Q: How can a nanobody grip a surface where nonpolar side chains and exposed backbone lie between charges of both signs? That is the problem posed by the B5 domain of the phenylalanine--tRNA ligase beta subunit from Nitrobacter winogradskyi.

Target sequence: PEDRVIDFPLSEIKRLAAIDVPLVEVRRILGHLGFMVAGSGPVVKVAIPTWRTDVQGKADLVEEIVRIVGVDKVPM

Starting nanobody: QVQLVESGGGLVQAGGSLRLSCAASGFTFDDIFLYWYRQAPGKEREWVAAIDTLLGVTRYADSVKGRFTISRDNAKNTVYLQMNSLKPEDTAVYYCNVREFDDSGDYEEYWGQGTQVTVSA

The two are predicted to dock like this:
């Protein structure tokens, strides 16, 4: 298959960007950007389109999410 | 146990339409990735379209974009491929393929037996 599927622990968003994003919002953001997402646990599967060569791993997915959410959310 | 059954193929003239179905038994389509592939005689199997069944995110090969639409009906455990503006080049056996991933990133892959689509000039 041409898609690359990776495991995306939702905790990576908090770990790398220090924000909390609910799963529903994560799915909505990634779906809008063209990623396919499966799973409802703490780790989801993300299918990365072949034309997104700039997305290689978990950190890149966090960056995509942060761009949509904004950086003005600060953890307490 | 897990079975995928394609249906809806047939003979149609160029410019016509068909709707293919992929129905599953032995598991539920509500949170999986599903792909349509096709294979013409003497050619390698090629990807056509994909959908995640939870959010309905879709993808298409360039050769079918704008003409084919993939959709799902999770209540019926079925995914559809609506094929419009068919061309003789679309003639192939069409297969649905499901990839079910575990937590380690390994997956099981399931294929249907295929449904023949023939588009006459």
């Amino acid at each position: 298959p041409e898609d690359r599927v990776i495991d995306f622990p939702l905790s990576e968003i908090k770990r790398l960007a220090a924000i909390d994003v609910p799963l529903v919002e994560v799915r909505r953001i990634l779906g809008h950007l063209g990623f396919m997402v499966a799973g409802s646990g703490p780790v989801v599967k993300v299918a990365i389109p072949t034309w997104r060569t700039d997305v290689q791993g978990k950190a890149d997915l966090v960056e995509e999410i942060v761009r949509i959410v904004g950086v003005d959310k600060v953890p307490m | 146990q897990v079975q995928l059954v394609e249906s809806g193929g047939g003979l149609v003239q160029a410019g016509g339409s068909l709707r293919l179905s992929c129905a599953a038994s032995g598991f539920t389509f509500d949170d999986i990735f599903l792909y349509w592939y096709r294979q013409a005689p003497g050619k390698e199997r090629e990807w056509v379209a994909a959908i995640d069944t939870l959010l309905g995110v879709t993808r298409y090969a360039d050769s079918v974009k704008g003409r084919f639409t993939i959709s799902r009906d999770n209540a019926k455990n079925t995914v559809y491929l609506q094929m419009n503006s068919l061309k003789p080049e679309d003639t192939a056996v069409y297969y649905c393929n499901v990839r079910e991933f575990d937590d380690s990133g390994d997956y099981e892959e399931y294929w249907g037996q295929g449904t023949q689509v023939t588009v006459s000039a």

A: The structures and outcomes here all come from prediction, not laboratory measurement. Numbering runs sequentially along each chain, without an antibody scheme. Every mutation is in the binder, and each design is compared with the parent sequence, the best so far.

At the start, binder Phe33 in CDR1 lies against the target's strands around Met36. In CDR2, Asp52 hydrogen-bonds to the backbone of target Val37, and Arg59 forms a salt bridge with target Asp3. From CDR3, Phe101 meets target Val5 and Lys45.

Q: Does Asp31 to Gly with Phe33 to Ile, both in CDR1, improve predicted binding?

A: No, it is on a par, so the parent stays. Gly31 still hydrogen-bonds to target Gly39, using backbone alone. The smaller Ile33 keeps target Met36, Val37 and Ala38 but loses Val5 and Ala47. Binder Trp47 gains contact with target Pro1 and Glu2, which may offset the losses.

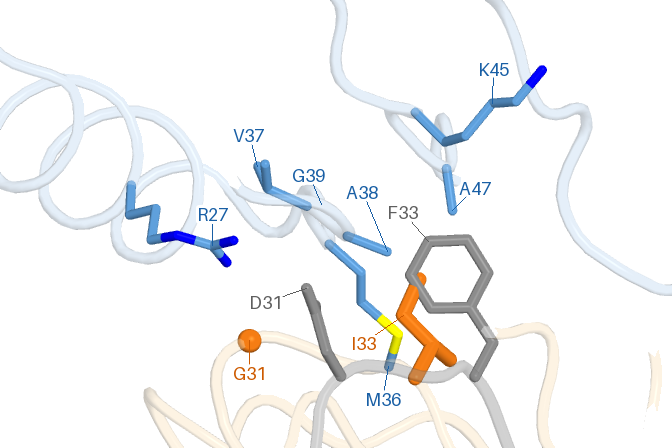
Phe33 to Ile and Asp31 to Gly near target Met36 to Gly39, with old side chains gray, new ones orange and target residues blue. Throughout, dashed lines are the polar contacts of just the one model drawn; the text counts only contacts that most of the models share.

Q: Does Arg99 to Ala with Gly105 to Asp, both in CDR3, give the target a stronger partner?

A: No, a far weaker one is predicted, with no reliable placement. Arg99 has no persistent contact in the parent, and Gly105 only grazes target Asp7 and Lys45. A carboxylate might repel Asp7, or the loop might need glycine's flexibility, but neither mutation is isolated.

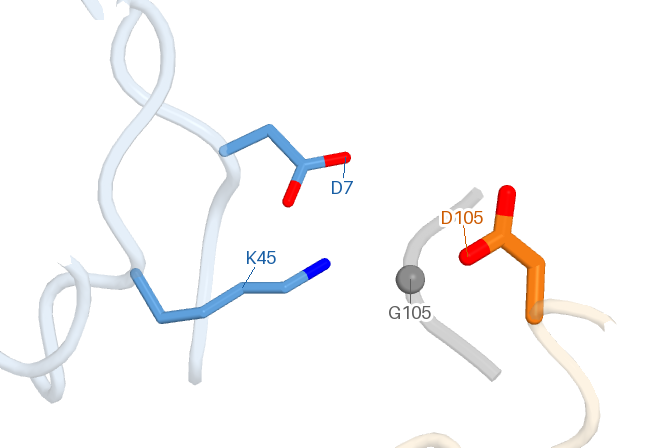
Gly105 to Asp, overlaid on the parent's pose near target Asp7 and Lys45.

Q: With Phe33 to Tyr and Arg59 to Val, is binding tighter or looser?

A: Far looser in the prediction, which finds no dependable arrangement. Besides pairing with target Asp3, Arg59 hydrogen-bonds to the backbone of Gly34 and Ala47 and rests against Met36, Pro49 and Trp51. Valine is short and cannot supply those polar bonds. Tyr33 also brings a hydroxyl to a largely nonpolar patch, so either could be responsible.

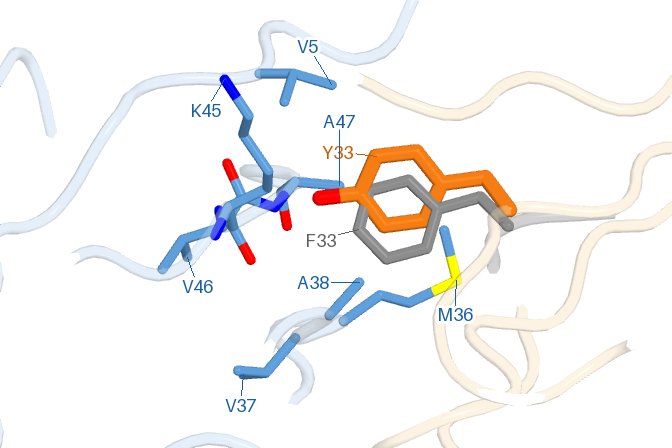
Phe33 to Tyr, overlaid on the parent's pose near target Val5, Met36 and Ala47.

Q: Is Asp31 to Gly with Tyr35 to Ala likely to gain or lose affinity?

A: It is predicted to lose a great deal, and the complex becomes uncertain. Gly31 was tolerated alongside Ile33, so suspicion falls on removing the Tyr35 ring. That ring only brushes target Asp3 and Met36, but it may support neighbouring binder side chains.

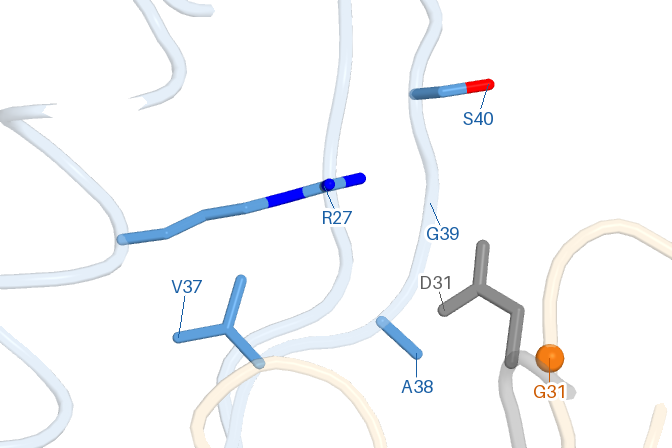
Asp31 to Gly, overlaid on the parent's pose near target Ala38 and Gly39.

Q: In what direction, if any, does Arg59 to Trp alone move binding?

A: Sharply downward in the prediction, with no trustworthy pose. Tryptophan offers ample nonpolar surface, but it has no charge for target Asp3 and cannot copy arginine's fan of hydrogen bonds. This spot appears to need more than bulk.

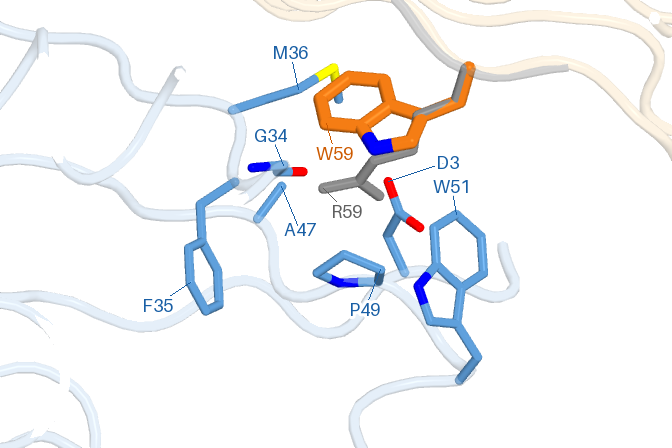
Arg59 to Trp, overlaid on the parent's pose near target Asp3, Pro49 and Trp51.

Q: Does Tyr35 to Leu with Gly105 to Ile improve binding?

A: No, predicted binding declines steeply and the binder finds no settled position. Leu35 gives up the ring and hydroxyl near target Asp3, while Ile105 puts a branched side chain near target Asp7 and Lys45. The parent's light contacts at these positions do little to explain so large a drop.

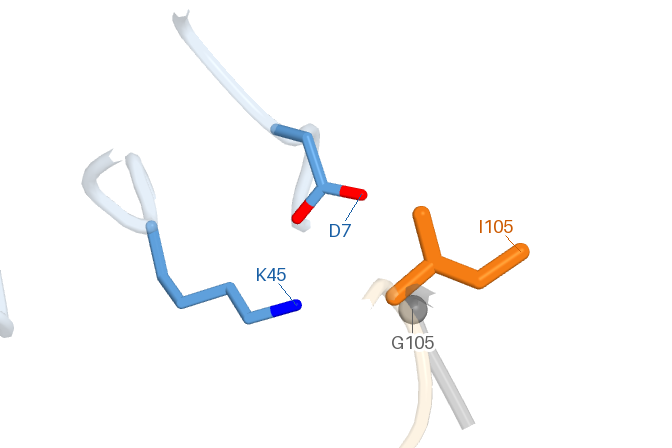
Gly105 to Ile, overlaid on the parent's pose near target Asp7 and Lys45.

Q: Does Leu55 to Gly in CDR2 with Glu108 to Tyr in CDR3 make a stronger partner?

A: Yes, a stronger one is predicted, and it becomes the parent. Gly55 gives up leucine's contact with target Arg27, and position 108 makes no lasting contact before or after. Binder Tyr35 now sits against target Asp3, although binder Glu109 comes near the like-charged target Glu2. Shedding an acid might help near the target's acidic N-terminus, but the contacts leave the gain largely unexplained.

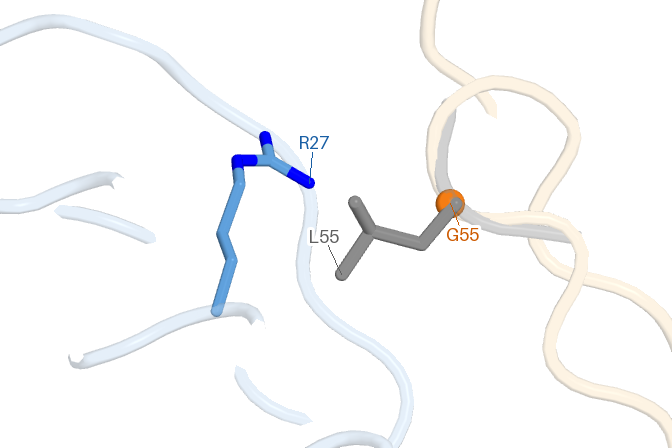
Leu55 to Gly near target Arg27.

Q: Does Tyr35 to Trp bind more tightly or more loosely than this parent?

A: Much more loosely, by prediction, with no clear docking position. In this parent, Tyr35 hydrogen-bonds to target Asp3 and lies against Met36. Tryptophan is larger and lacks the hydroxyl. Since alanine and leucine also appear in much weaker designs, tyrosine's particular shape and polar tip probably matter.

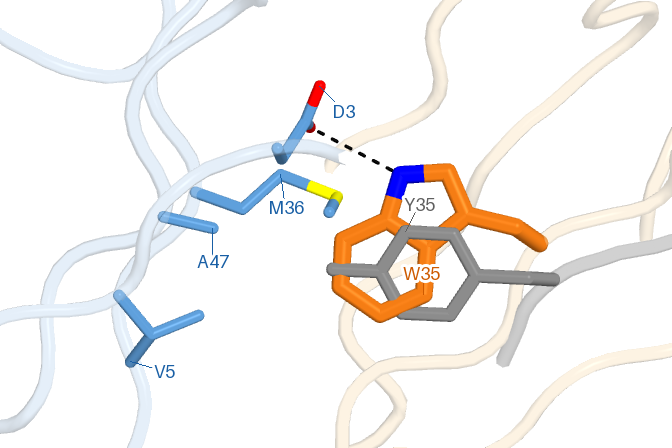
Tyr35 to Trp near target Asp3, Val5, Met36 and Ala47.

Q: Should Phe33 to Tyr with Arg99 to Leu gain or lose affinity?

A: A heavy loss is expected, and no convincing complex forms. Arg99 now makes a salt bridge with target Glu2, which leucine cannot. Tyr33 again adds a hydroxyl where phenylalanine meets target Val5, Met36 and Ala47. Both are plausible costs, and they cannot be separated.

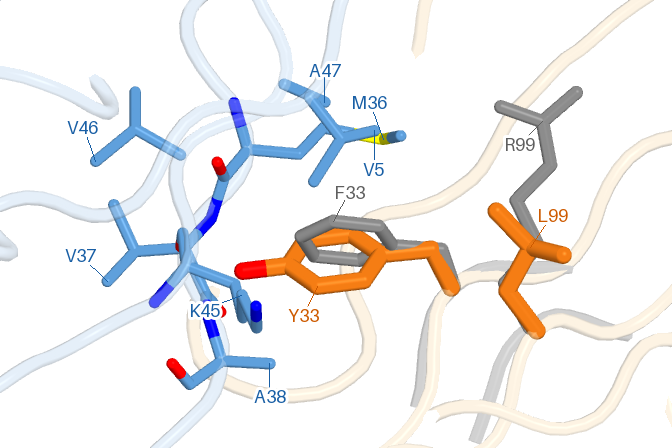
Phe33 to Tyr and Arg99 to Leu, overlaid on the parent's pose near target Val5, Met36 and Ala47.

Q: Which way does Val57 to Gly with Tyr108 to Glu move binding?

A: Downward in the prediction, so the parent stays. Val57 in CDR2 rests on target Gly31 and Met36, which glycine only skims. Binder Asp31 loses a salt bridge with target Arg27, and both it and Phe101 lose target Ala38. The restored Glu108 makes no stable contact, so any effect from it is presumably indirect.

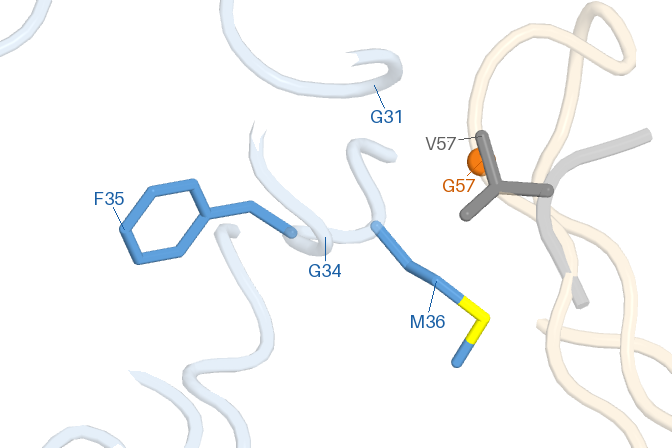
Val57 to Gly near target Gly31, Gly34, Phe35 and Met36.

Q: Does Asp102 to Ser in CDR3 improve binding?

A: No, predicted binding is on a par, and the mutation is not kept. Neither side chain engages the target consistently. Binder Tyr35 loses its packing against target Asp3, while binder Glu109 moves away from target Glu2, changes that may cancel.

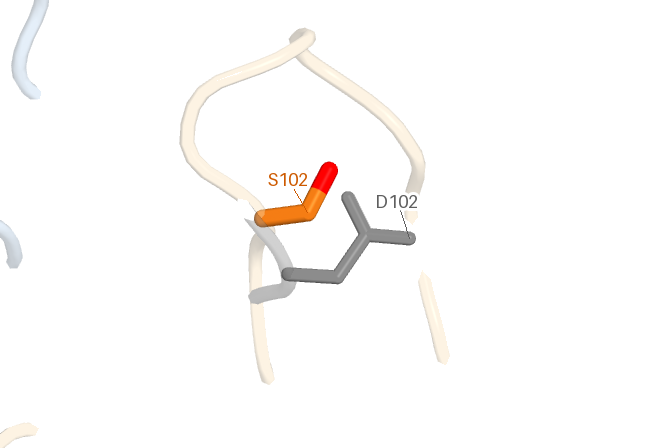
Asp102 to Ser, with no target residue close enough to be drawn.

Q: Does Phe29 to Ile in CDR1 with Arg99 to Lys make a stronger partner?

A: Yes, the prediction is stronger, and both mutations carry forward. Lys99 preserves the salt bridge with target Glu2 and adds contact with Val5, although binder Asp31 loses its pairing with target Arg27. Position 29 stays off the interface but could reshape its loop, so lysine cannot take sole credit.

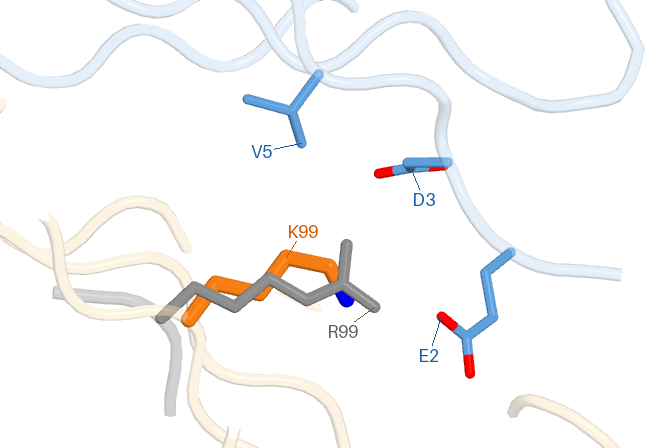
Arg99 to Lys near target Glu2, Asp3 and Val5.

Q: Is binding tighter or looser with Tyr107 to Glu in CDR3?

A: Tighter, as modelled, making this the new parent. Tyr107 has no regular target contact, Glu107 only brushes target Val5, and binder Lys99 loses its own contact with Val5. The gain belongs to this mutation, but the contacts do not explain it.

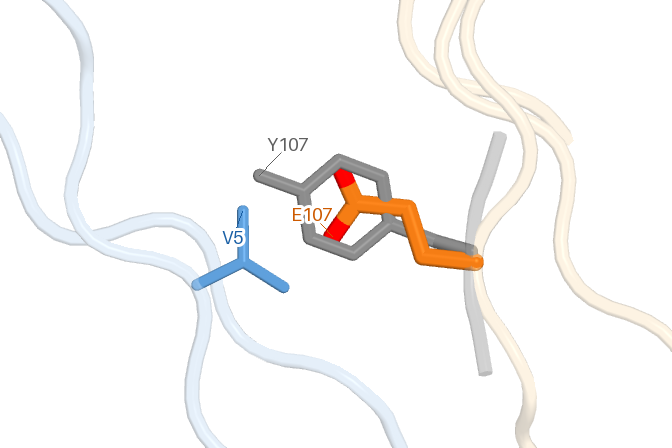
Tyr107 to Glu near target Val5.

Q: Is Asp52 to Asn with Val57 to Leu likely to gain or lose affinity?

A: It is predicted to lose a lot. Asn52 retains contact with target Met36 and the hydrogen bond to Val37's backbone. Leu57 keeps Met36 but loses target Gly31, and binder Arg59 loses its bond to target Ala47. Either the missing charge or the longer side chain might unsettle CDR2.

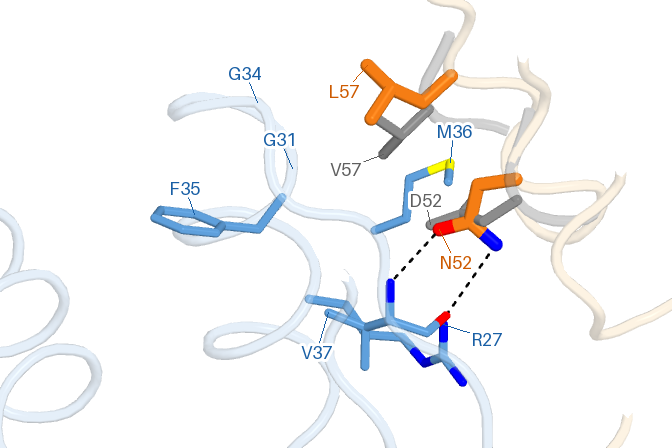
Val57 to Leu and Asp52 to Asn near target Gly31, Met36 and Val37.

Q: In what direction does Phe101 to Thr move binding?

A: Far downward in the prediction. The ring covers target Val5, Ala38 and Lys45, whereas threonine offers a hydrogen bond to Val5's backbone. Binder Gly105 loses its backbone bond to target Lys45, and Arg59 its bond to target Ala47. The new polar contact seems poor compensation for the ring's broad nonpolar surface.

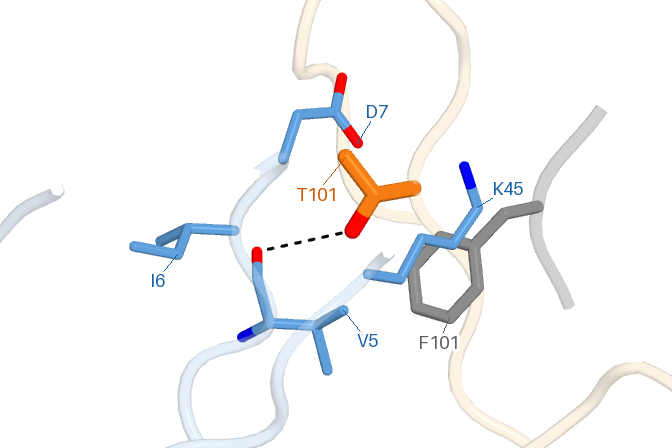
Phe101 to Thr near target Val5, Ile6, Asp7 and Lys45, with the old binder overlaid on the new pose.

Q: Does Asp52 to Ser with Phe101 to Met improve binding?

A: No, predicted binding falls sharply, leaving the placement unresolved. Serine may be too short to reach the backbone of target Val37. Methionine is nonpolar but lacks the flat ring that spans target Val5, Ala38 and Lys45. Their shares of the loss are unknown.

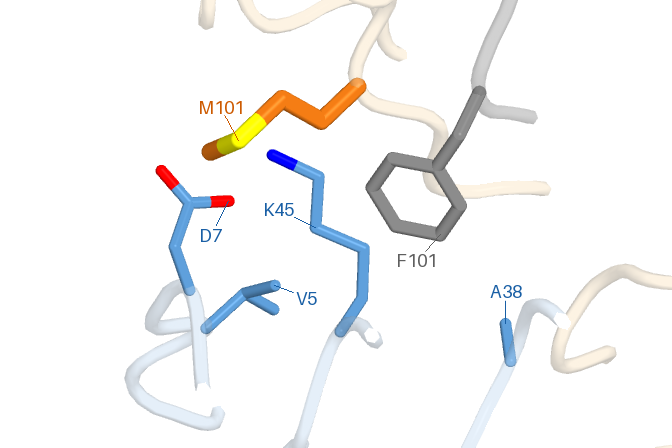
Phe101 to Met, overlaid on the parent's pose near target Val5, Ala38 and Lys45.

Q: Does Asp31 to Leu with Asp52 to Ile make a stronger partner?

A: No, a far weaker one is predicted, without a credible binding mode. These aspartates hydrogen-bond to the backbone of target Gly39 and Val37, respectively. Nonpolar side chains could cover that backbone without satisfying it. Position 31 has tolerated glycine, which points tentatively to Ile52, although leucine's bulk could also hurt.

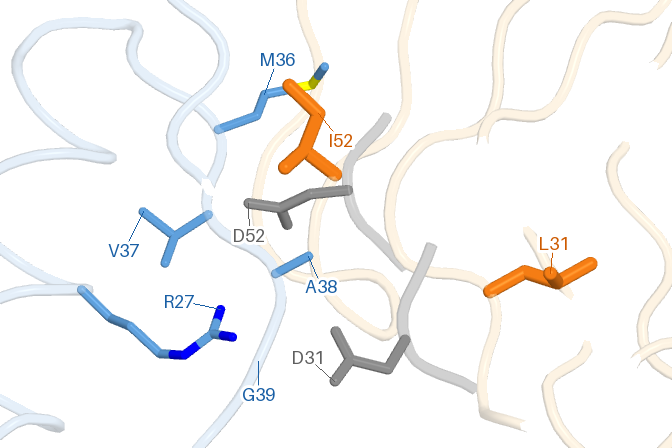
Asp52 to Ile and Asp31 to Leu, overlaid on the parent's pose near target Val37 and Gly39.

Q: Does Val57 to Gly alone bind more tightly or more loosely?

A: Neither; predicted binding is about the same, and the parent stays. Glycine loses target Gly31 and only grazes Met36, while binder Arg59 loses contact with target Met36 and its bond to Ala47. Valine thus looks dispensable here. That hints that Tyr108 to Glu drove the earlier paired loss, though the parent differed.

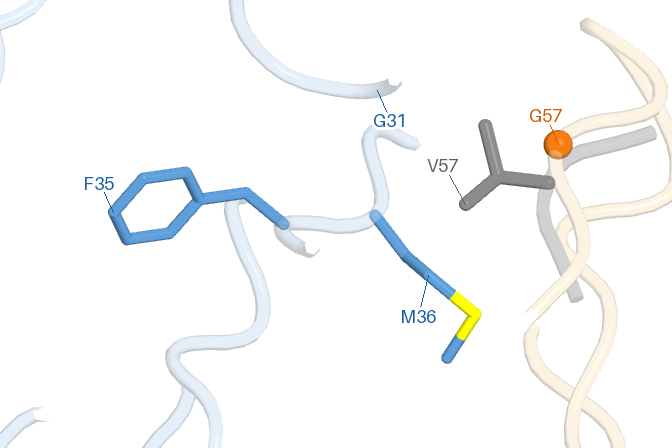
Val57 to Gly near target Gly31, Phe35 and Met36.

Q: Which design is best overall?

A: The one carrying Phe29 to Ile, Leu55 to Gly, Arg99 to Lys, Tyr107 to Glu and Glu108 to Tyr. It is predicted to bind far better than the start, with a confidently modelled interface.

Final sequence: QVQLVESGGGLVQAGGSLRLSCAASGFTIDDIFLYWYRQAPGKEREWVAAIDTLGGVTRYADSVKGRFTISRDNAKNTVYLQMNSLKPEDTAVYYCNVKEFDDSGDEYEYWGQGTQVTVSA

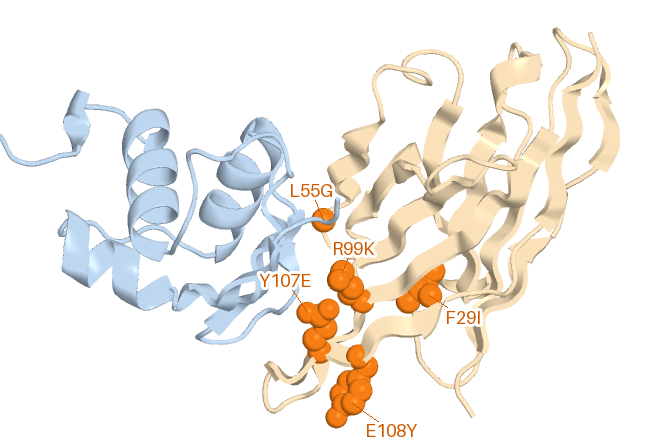
The final complex, with the target pale blue, the binder pale orange and side chains that differ from the start as orange spheres.

Q: What does this target want from a binder?

A: The predictions favor nonpolar cover over the target's strands around Val5, Met36 and Ala38, supplied by binder Phe33 and Phe101. Position 101 appears to need its ring, while 33 tolerates isoleucine in one pairing. They also favor polar partners for the target's acidic N-terminus: binder Arg59 and Tyr35 at Asp3, and a positive side chain at 99 for Glu2. Binder Asp52 and Asp31 meet exposed target backbone, and Gly105 bonds to target Lys45 through its own backbone.

The clearest things to avoid are tryptophan at 35 or 59 and threonine at 101. Tyrosine at 33 and replacements at 52 or 105 also look unfavorable, though they appear only in pairs. Most retained mutations make little direct contact, so the predictions favor preserving the central contacts and varying the loop positions around them.